User: What surface does this nanobody cover on its target, the cellular retinoic acid-binding protein 2-like from Enteropneusta?

Target, possibly one domain of the protein: MKNMTGKWKQCKAENLEVLLKKMGVGKLHREIISKVIPSLEIYQDGDHFIIRTVTKFRDVELNFTVGECFIDTTLSGENRKAVARWEHGGQRLVVTEFDDKDGKQQTQRELASENELLVTLLYRGVTAKRYFTRVKQH

Starting nanobody: EVQLQASGGGLVQPGGSLRLSCAASGITSRILFMSWYRQAPGKQREVVATIVVDGTIYYQDSVEGRFTISRDMAKNTVYLQMNSLKPEDTAVYFCNALTIGDNFRLYWGQGTQVTVSS

Modelled complex:
Amino acid sequence: MKNMTGKWKQCKAENLEVLLKKMGVGKLHREIISKVIPSLEIYQDGDHFIIRTVTKFRDVELNFTVGECFIDTTLSGENRKAVARWEHGGQRLVVTEFDDKDGKQQTQRELASENELLVTLLYRGVTAKRYFTRVKQH
Amino acid sequence: EVQLQASGGGLVQPGGSLRLSCAASGITSRILFMSWYRQAPGKQREVVATIVVDGTIYYQDSVEGRFTISRDMAKNTVYLQMNSLKPEDTAVYFCNALTIGDNFRLYWGQGTQVTVSS
Repeated sequence: MKNMTGKWKQCKAENLEVLLKKMGVGKLHREIISKVIPSLEIYQDGDHFIIRTVTKFRDVELNFTVGECFIDTTLSGENRKAVARWEHGGQRLVVTEFDDKDGKQQTQRELASENELLVTLLYRGVTAKRYFTRVKQH
Repeated sequence: EVQLQASGGGLVQPGGSLRLSCAASGITSRILFMSWYRQAPGKQREVVATIVVDGTIYYQDSVEGRFTISRDMAKNTVYLQMNSLKPEDTAVYFCNALTIGDNFRLYWGQGTQVTVSS
């Protein structure tokens, strides 16, 4: 079975509106976010990951190794801490991100099949899911 | 992290004008949109205007035609020009930003008081 490396297109999302409401995102803004349908470009080499979230507005990259803290340094010098770990016998990649004011968030990634990636978002007891299919190269 | 500070509030007579500013600092490259909210005493915080990173603009119906949101990309600053002010516009005005990354995050700035009274 191939690892998570590849290009991925979102085909379905569940409960994202409820998650966004829990985060305090208002109705207008949830409608704006609903039009931002991401794709993912993932490179995985063992425990090392580069994950690009690609949208029509912005591309955002995470670069990390499982088990090692990674930090977004702000212009003010404050650091946000995150760490990735394997769960479920190495089948689920879990990224936990901490913010002093907003607490922790989790993003879980696992292959449901060779061509299906499930991304689960967790925030304060609310779960949302994004379903991705692998983009064929030819 | 994004830090936001709203300024430019004050006391004004009905029919008057004010211009609010919201300067963003930090990891501003991840901002998807910025918004102005307001909260009157005893009321829930409500969105007033939003500007998306691509320039798309949204207004609350009650302020459309009277308020104008704009931005200065070089200064990472968003403005709210408020014209034809009414007593019901009296509130603390806040800016916020939504960022996109591995997940979504909302950042709130400190507010600035707008008071419209004769």

Expert: It covers a largely hydrophobic helical patch around target L20, H29 and I33, and strands bearing polar residues such as Q105, T107 and R109. Numbering is sequential along each chain, without antibody conventions. All structures and effects here come from comparing computed models, not from measurement.

User: What does L98->F do in the binder's CDR3?

Expert: It gives a predicted gain. Leucine touches target V25 and I33, and phenylalanine also reaches L20, probably filling this hydrophobic patch better. This variant becomes the working design, the basis for comparison.

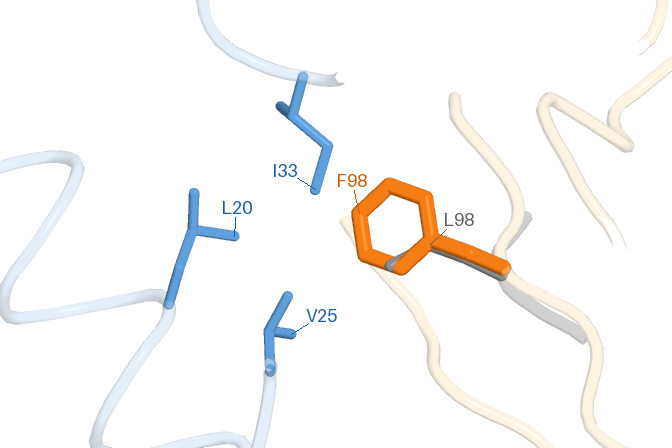
L98->F beside target L20, V25 and I33, with the old side chain gray, the new one orange and target residues blue. These views use one predicted model apiece and draw its polar contacts as dashes; the description keeps to bonds found in a majority of the models.

User: And D102->E, in the same loop?

Expert: It is predicted to impair binding. Glutamate keeps the salt bridge to target R109 but loses aspartate's hydrogen bonds to T107, suggesting that it is too long. Aspartate stays.

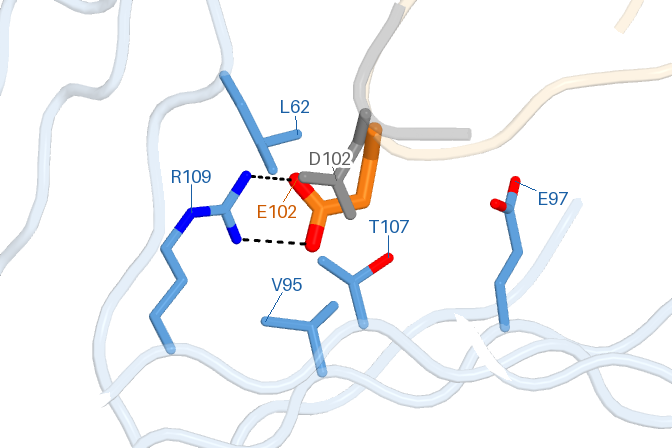
D102->E with target L62, T107 and R109.

User: What about R30->S in CDR1, with F104->Y and R105->K in CDR3?

Expert: Together they are predicted to be beneficial, and all enter the working design. Serine touches target R58, where arginine contacted V60 and D72. Tyrosine keeps the ring against target L16, L20 and M23, adding a backbone hydrogen bond to Q105. Lysine pairs with target E97 instead of D99 and avoids the positive R80. No single mutation can be credited from this variant.

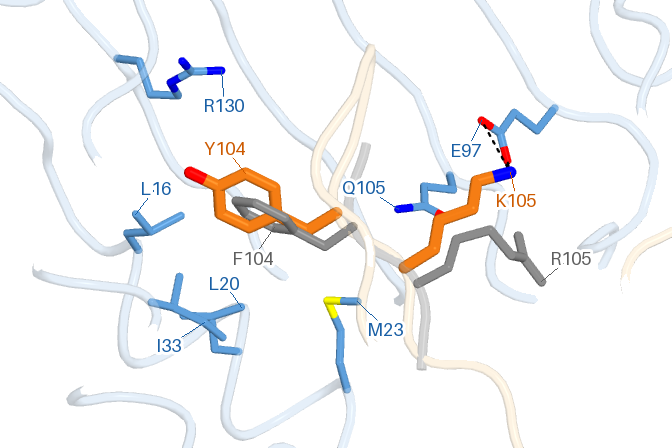
F104->Y and R105->K with target L16, L20, M23 and E97.

User: How do T28->V in CDR1, T50->Y in CDR2 and F98->Y fare together?

Expert: They bring a large predicted loss and are dropped. The old residues touch target T73, H29 and the hydrophobic patch, respectively. The variant cannot be placed reliably on the target, so its contacts offer no explanation.

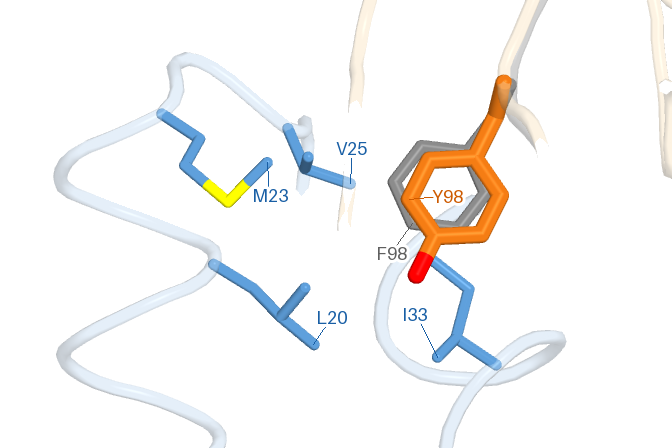
F98->Y with target L20, V25 and I33.

User: What does D102->E do in the current working design?

Expert: It is predicted to be deleterious and is not kept. Glutamate touches target T107 and still pairs with R109, but the backbone hydrogen bond to T107 disappears.

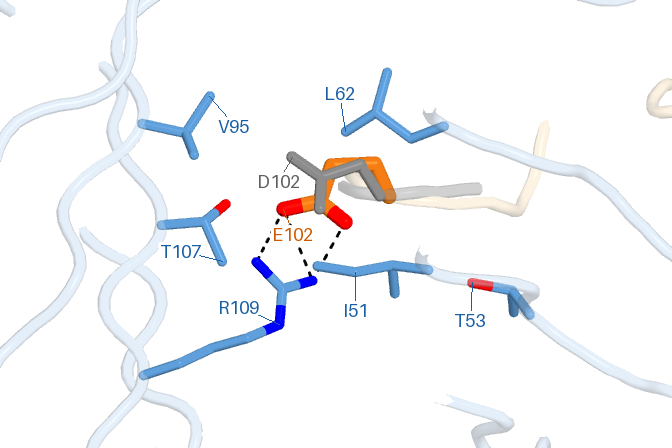
D102->E near target T53, L62, T107 and R109.

User: And F98->Y alone?

Expert: This variant is expected to be a much weaker binder. The ring keeps target I33 but loses L20 and V25, plausibly because a hydroxyl is poorly tolerated among nonpolar side chains. Phenylalanine stays.

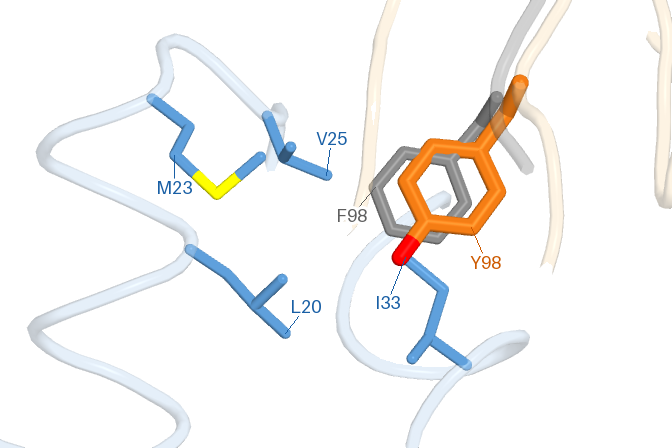
F98->Y among target L20, M23, V25 and I33.

User: What happens with K105->R?

Expert: Restoring arginine is predicted to improve binding, and it joins the working design. Lysine pairs with target E97, while arginine bridges to D72 as well. Its broad charged group may span these acids better in this version of the binder.

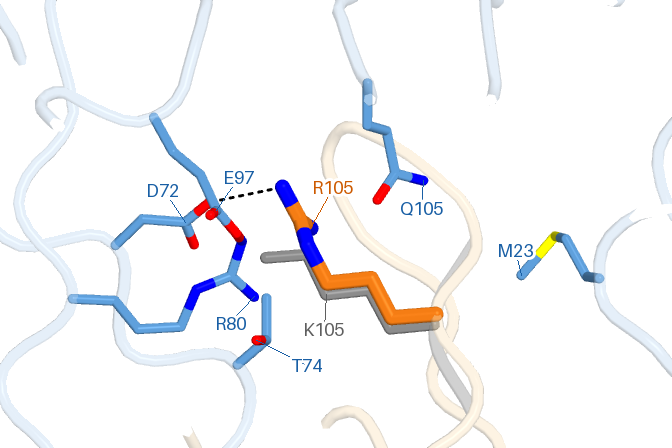
K105->R with target D72, R80 and E97.

User: How about M34->R in CDR1, I57->T in CDR2 and L106->Q in CDR3?

Expert: The result is a predicted loss, so none is kept. Binder positions 34 and 57 make no consistent target contact before or after. Glutamine trades leucine's packing against target M23 for a hydrogen bond to its backbone, and binder R105 loses target D72. Any of the mutations could be responsible.

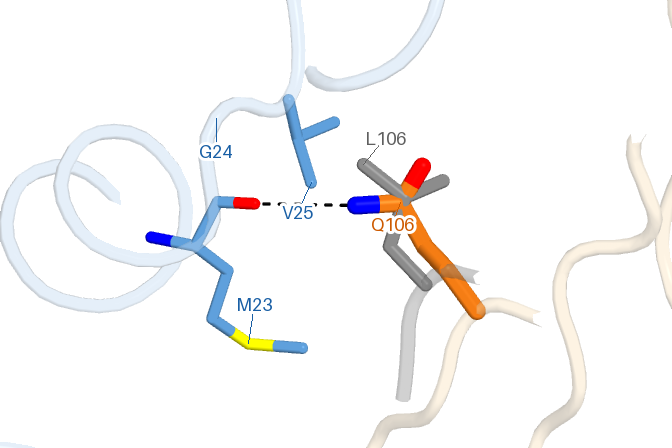
L106->Q beside target M23, G24 and V25.

User: And L106->P?

Expert: It is predicted to be strongly deleterious, so leucine stays. Contact with target M23 vanishes, as does the backbone hydrogen bond from binder G101 to target T53. Proline's constrained backbone may distort the loop.

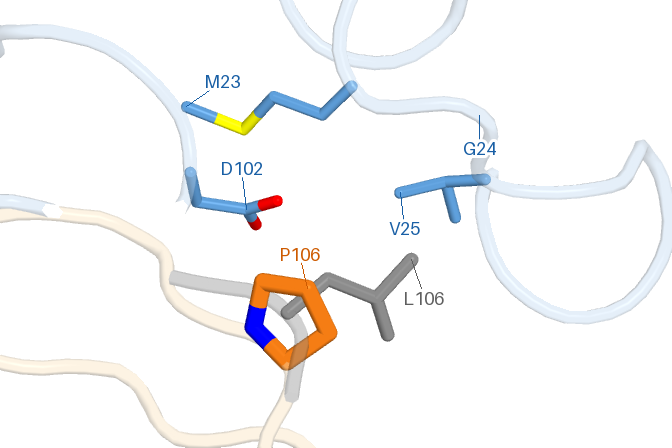
L106->P beside target M23, G24 and V25.

User: What does D102->E do with binder R105 restored?

Expert: Here it gives a large predicted loss and is discarded. Glutamate still pairs with target R109 but leaves L62 and T107 for L40, T53 and V119. Retaining the charge seems insufficient without aspartate's hydrogen bonds.

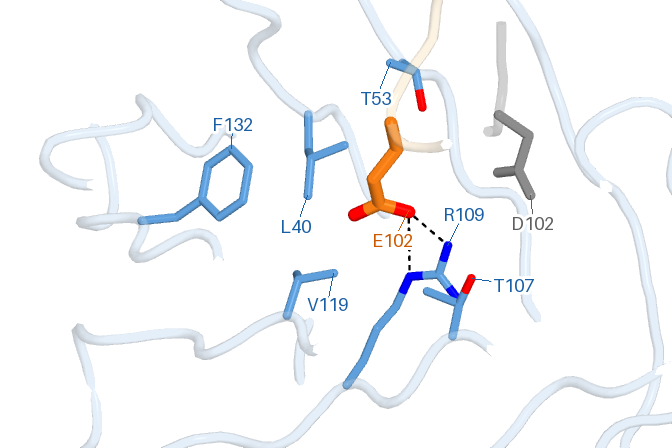
D102->E, with the old binder laid onto the new pose, near target L40, T53, R109 and V119.

User: What about N103->F in CDR3?

Expert: A weaker binder is expected, so asparagine stays. It hydrogen-bonds to target Q105, T107 and the Q106 backbone. Phenylalanine rests against target D72, V95, E97 and Q105, a mostly polar surface where a ring probably cannot compensate for those bonds.

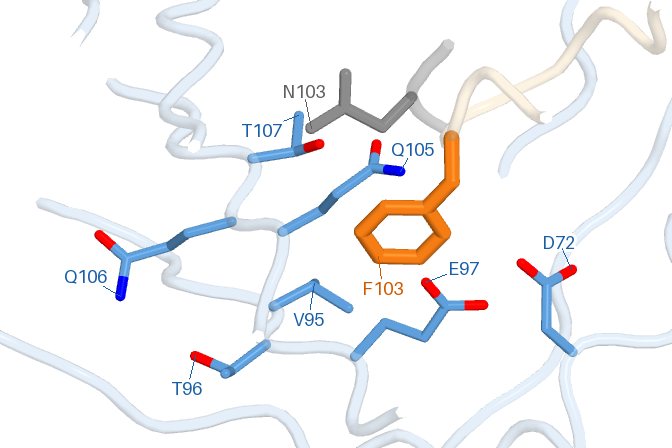
N103->F with target D72, V95, E97 and Q105.

User: And G26->Y and S35->N in CDR1, together with N103->F?

Expert: This set is predicted to impair binding greatly and is dropped. Tyrosine loses glycine's faint contact with target L75 and S76. Asparagine keeps serine's hydrogen bond to target H29, but binder T50 stops packing there. Phenylalanine touches target M23, Q105 and L121 without the former hydrogen bonds. Their separate effects are unresolved here.

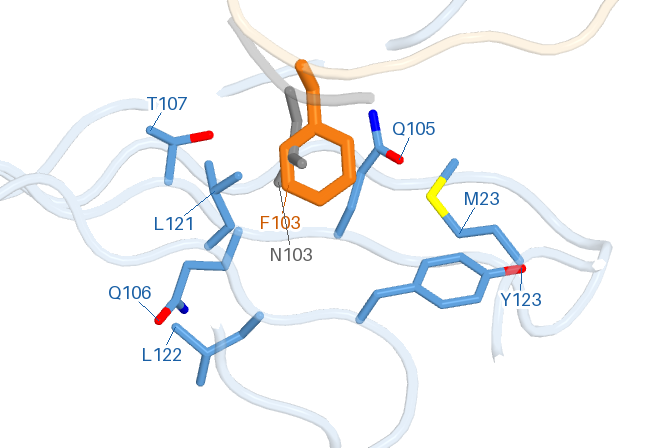
N103->F with target M23, Q105 and L121.

User: What does S35->N do alone?

Expert: It causes a large predicted loss. Asparagine still hydrogen-bonds to target H29 and now presses against it, while binder Y37 loses its hold on that histidine and T50 loses its packing. The larger side chain probably crowds the site, and serine stays.

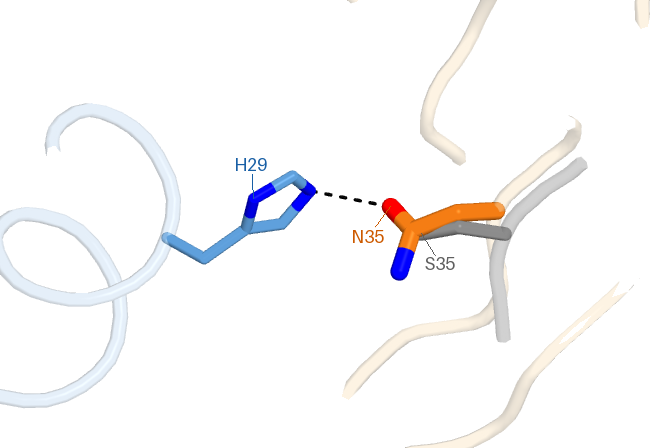
S35->N beside target H29.

User: How about T28->V, S35->N and N103->F together?

Expert: The variant is expected to be a far weaker binder and is set aside. Valine only grazes target R58 and L75, where threonine rested on L75. Asparagine again leans on target H29 as binder T50 loses packing, and phenylalanine keeps only contact with target Q105. S35->N could suffice, given its effect alone.

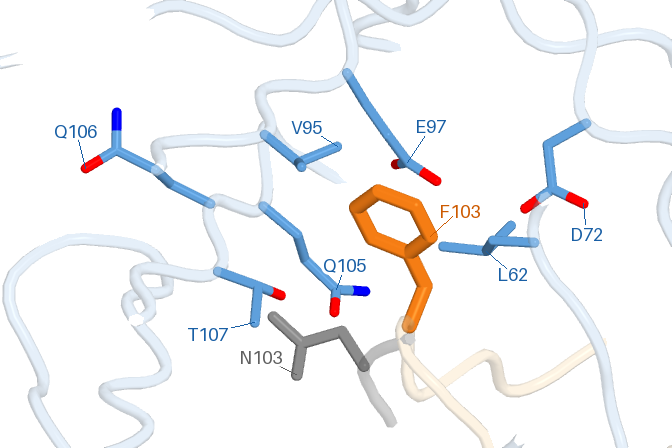
N103->F near target Q105, Q106 and T107.

User: And T28->V by itself?

Expert: It is predicted to be deleterious, so threonine stays. Valine is similar in size but loses the contact with target L75. Threonine shows no hydrogen bond to the target, so why its hydroxyl matters is unclear.

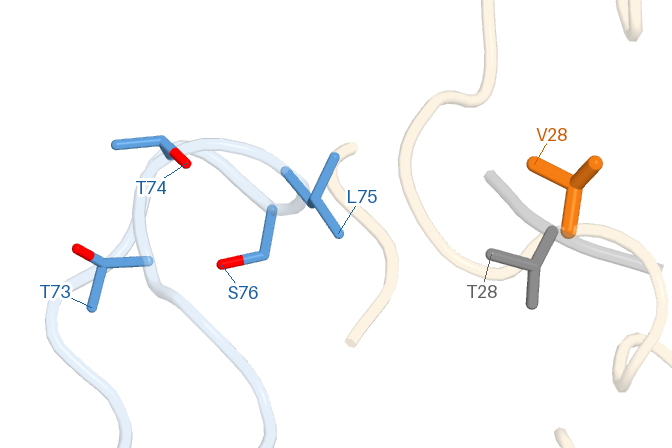
T28->V with target T73, T74, L75 and S76.

User: What about D54->G in CDR2?

Expert: It is predicted to be roughly neutral, and the working design is unchanged. Aspartate lies against target F57, which glycine merely brushes, suggesting that this contact contributes little.

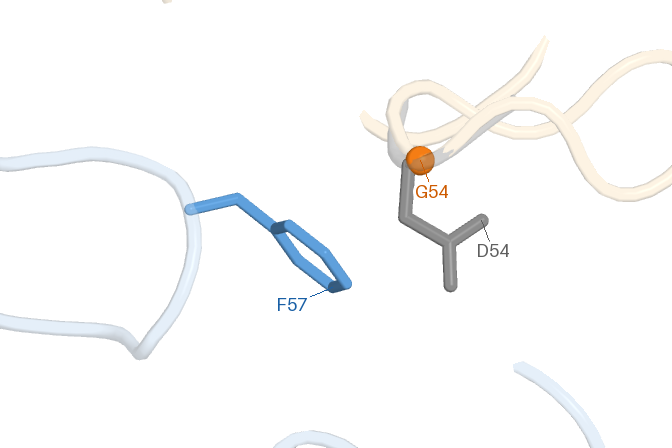
D54->G beside target F57.

User: And Y104->F?

Expert: Removing the hydroxyl is predicted to impair binding sharply, so tyrosine stays. The ring keeps its contacts and adds target L19, which does not explain the loss. The effect may be indirect, since binder G101 and N103 lose hydrogen bonds to target T53 and Q105, respectively.

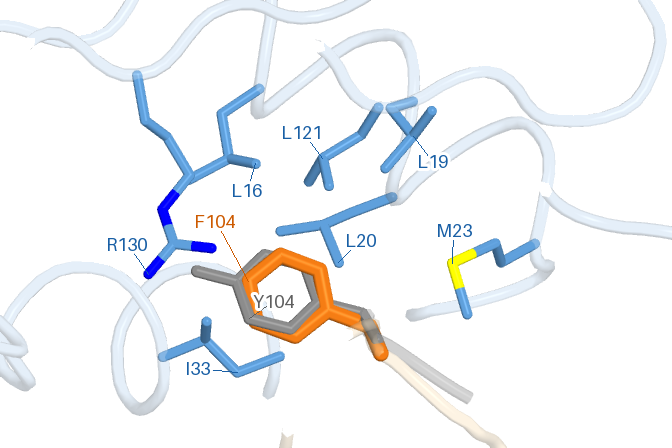
Y104->F among target L16, L19, L20, M23 and L121.

User: Which design is best overall?

Expert: The one carrying R30->S, L98->F and F104->Y, with R105 restored. It has a confidently modelled interface and is expected to be a much stronger binder than the start, although R30->S is never assessed alone.

Its sequence: EVQLQASGGGLVQPGGSLRLSCAASGITSSILFMSWYRQAPGKQREVVATIVVDGTIYYQDSVEGRFTISRDMAKNTVYLQMNSLKPEDTAVYFCNAFTIGDNYRLYWGQGTQVTVSS

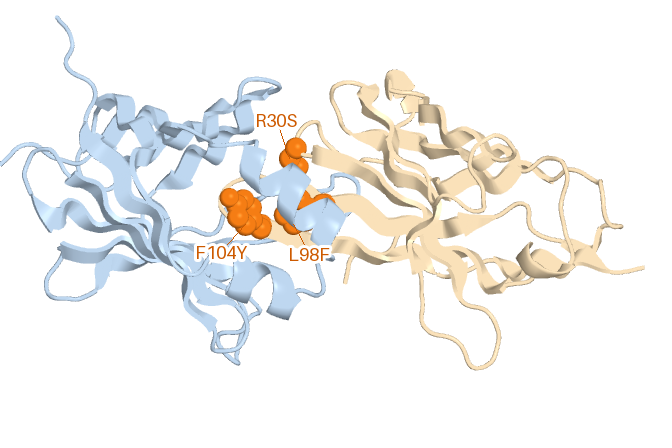
The whole final complex, with the target pale blue, the binder pale orange and side chains that differ from the start as orange spheres.

User: What does this target want from a binder?

Expert: The predictions favor a CDR3 that is hydrophobic toward the helices and polar toward the strands. On the helical side, that means phenylalanine at binder 98 against target L20, V25 and I33, tyrosine at 104 against target L16, L20 and M23, and leucine at 106 against target M23. On the polar side, they favor the short aspartate at binder 102 for target T107 and R109, asparagine at 103 for hydrogen bonds along target Q105 to T107, and arginine at 105 for target D72 and E97.

Outside that loop, they favor a small serine at binder 35, holding target H29 together with binder Y37 and T50, and threonine at 28 beside target L75. Binder position 54 appears more tolerant.

They disfavor enlarging binder 35 to asparagine or 102 to glutamate, and placing phenylalanine at 103 or proline at 106. Even a hydroxyl needs judging by position: it is predicted to be deleterious on the ring at 98 and beneficial on the ring at 104.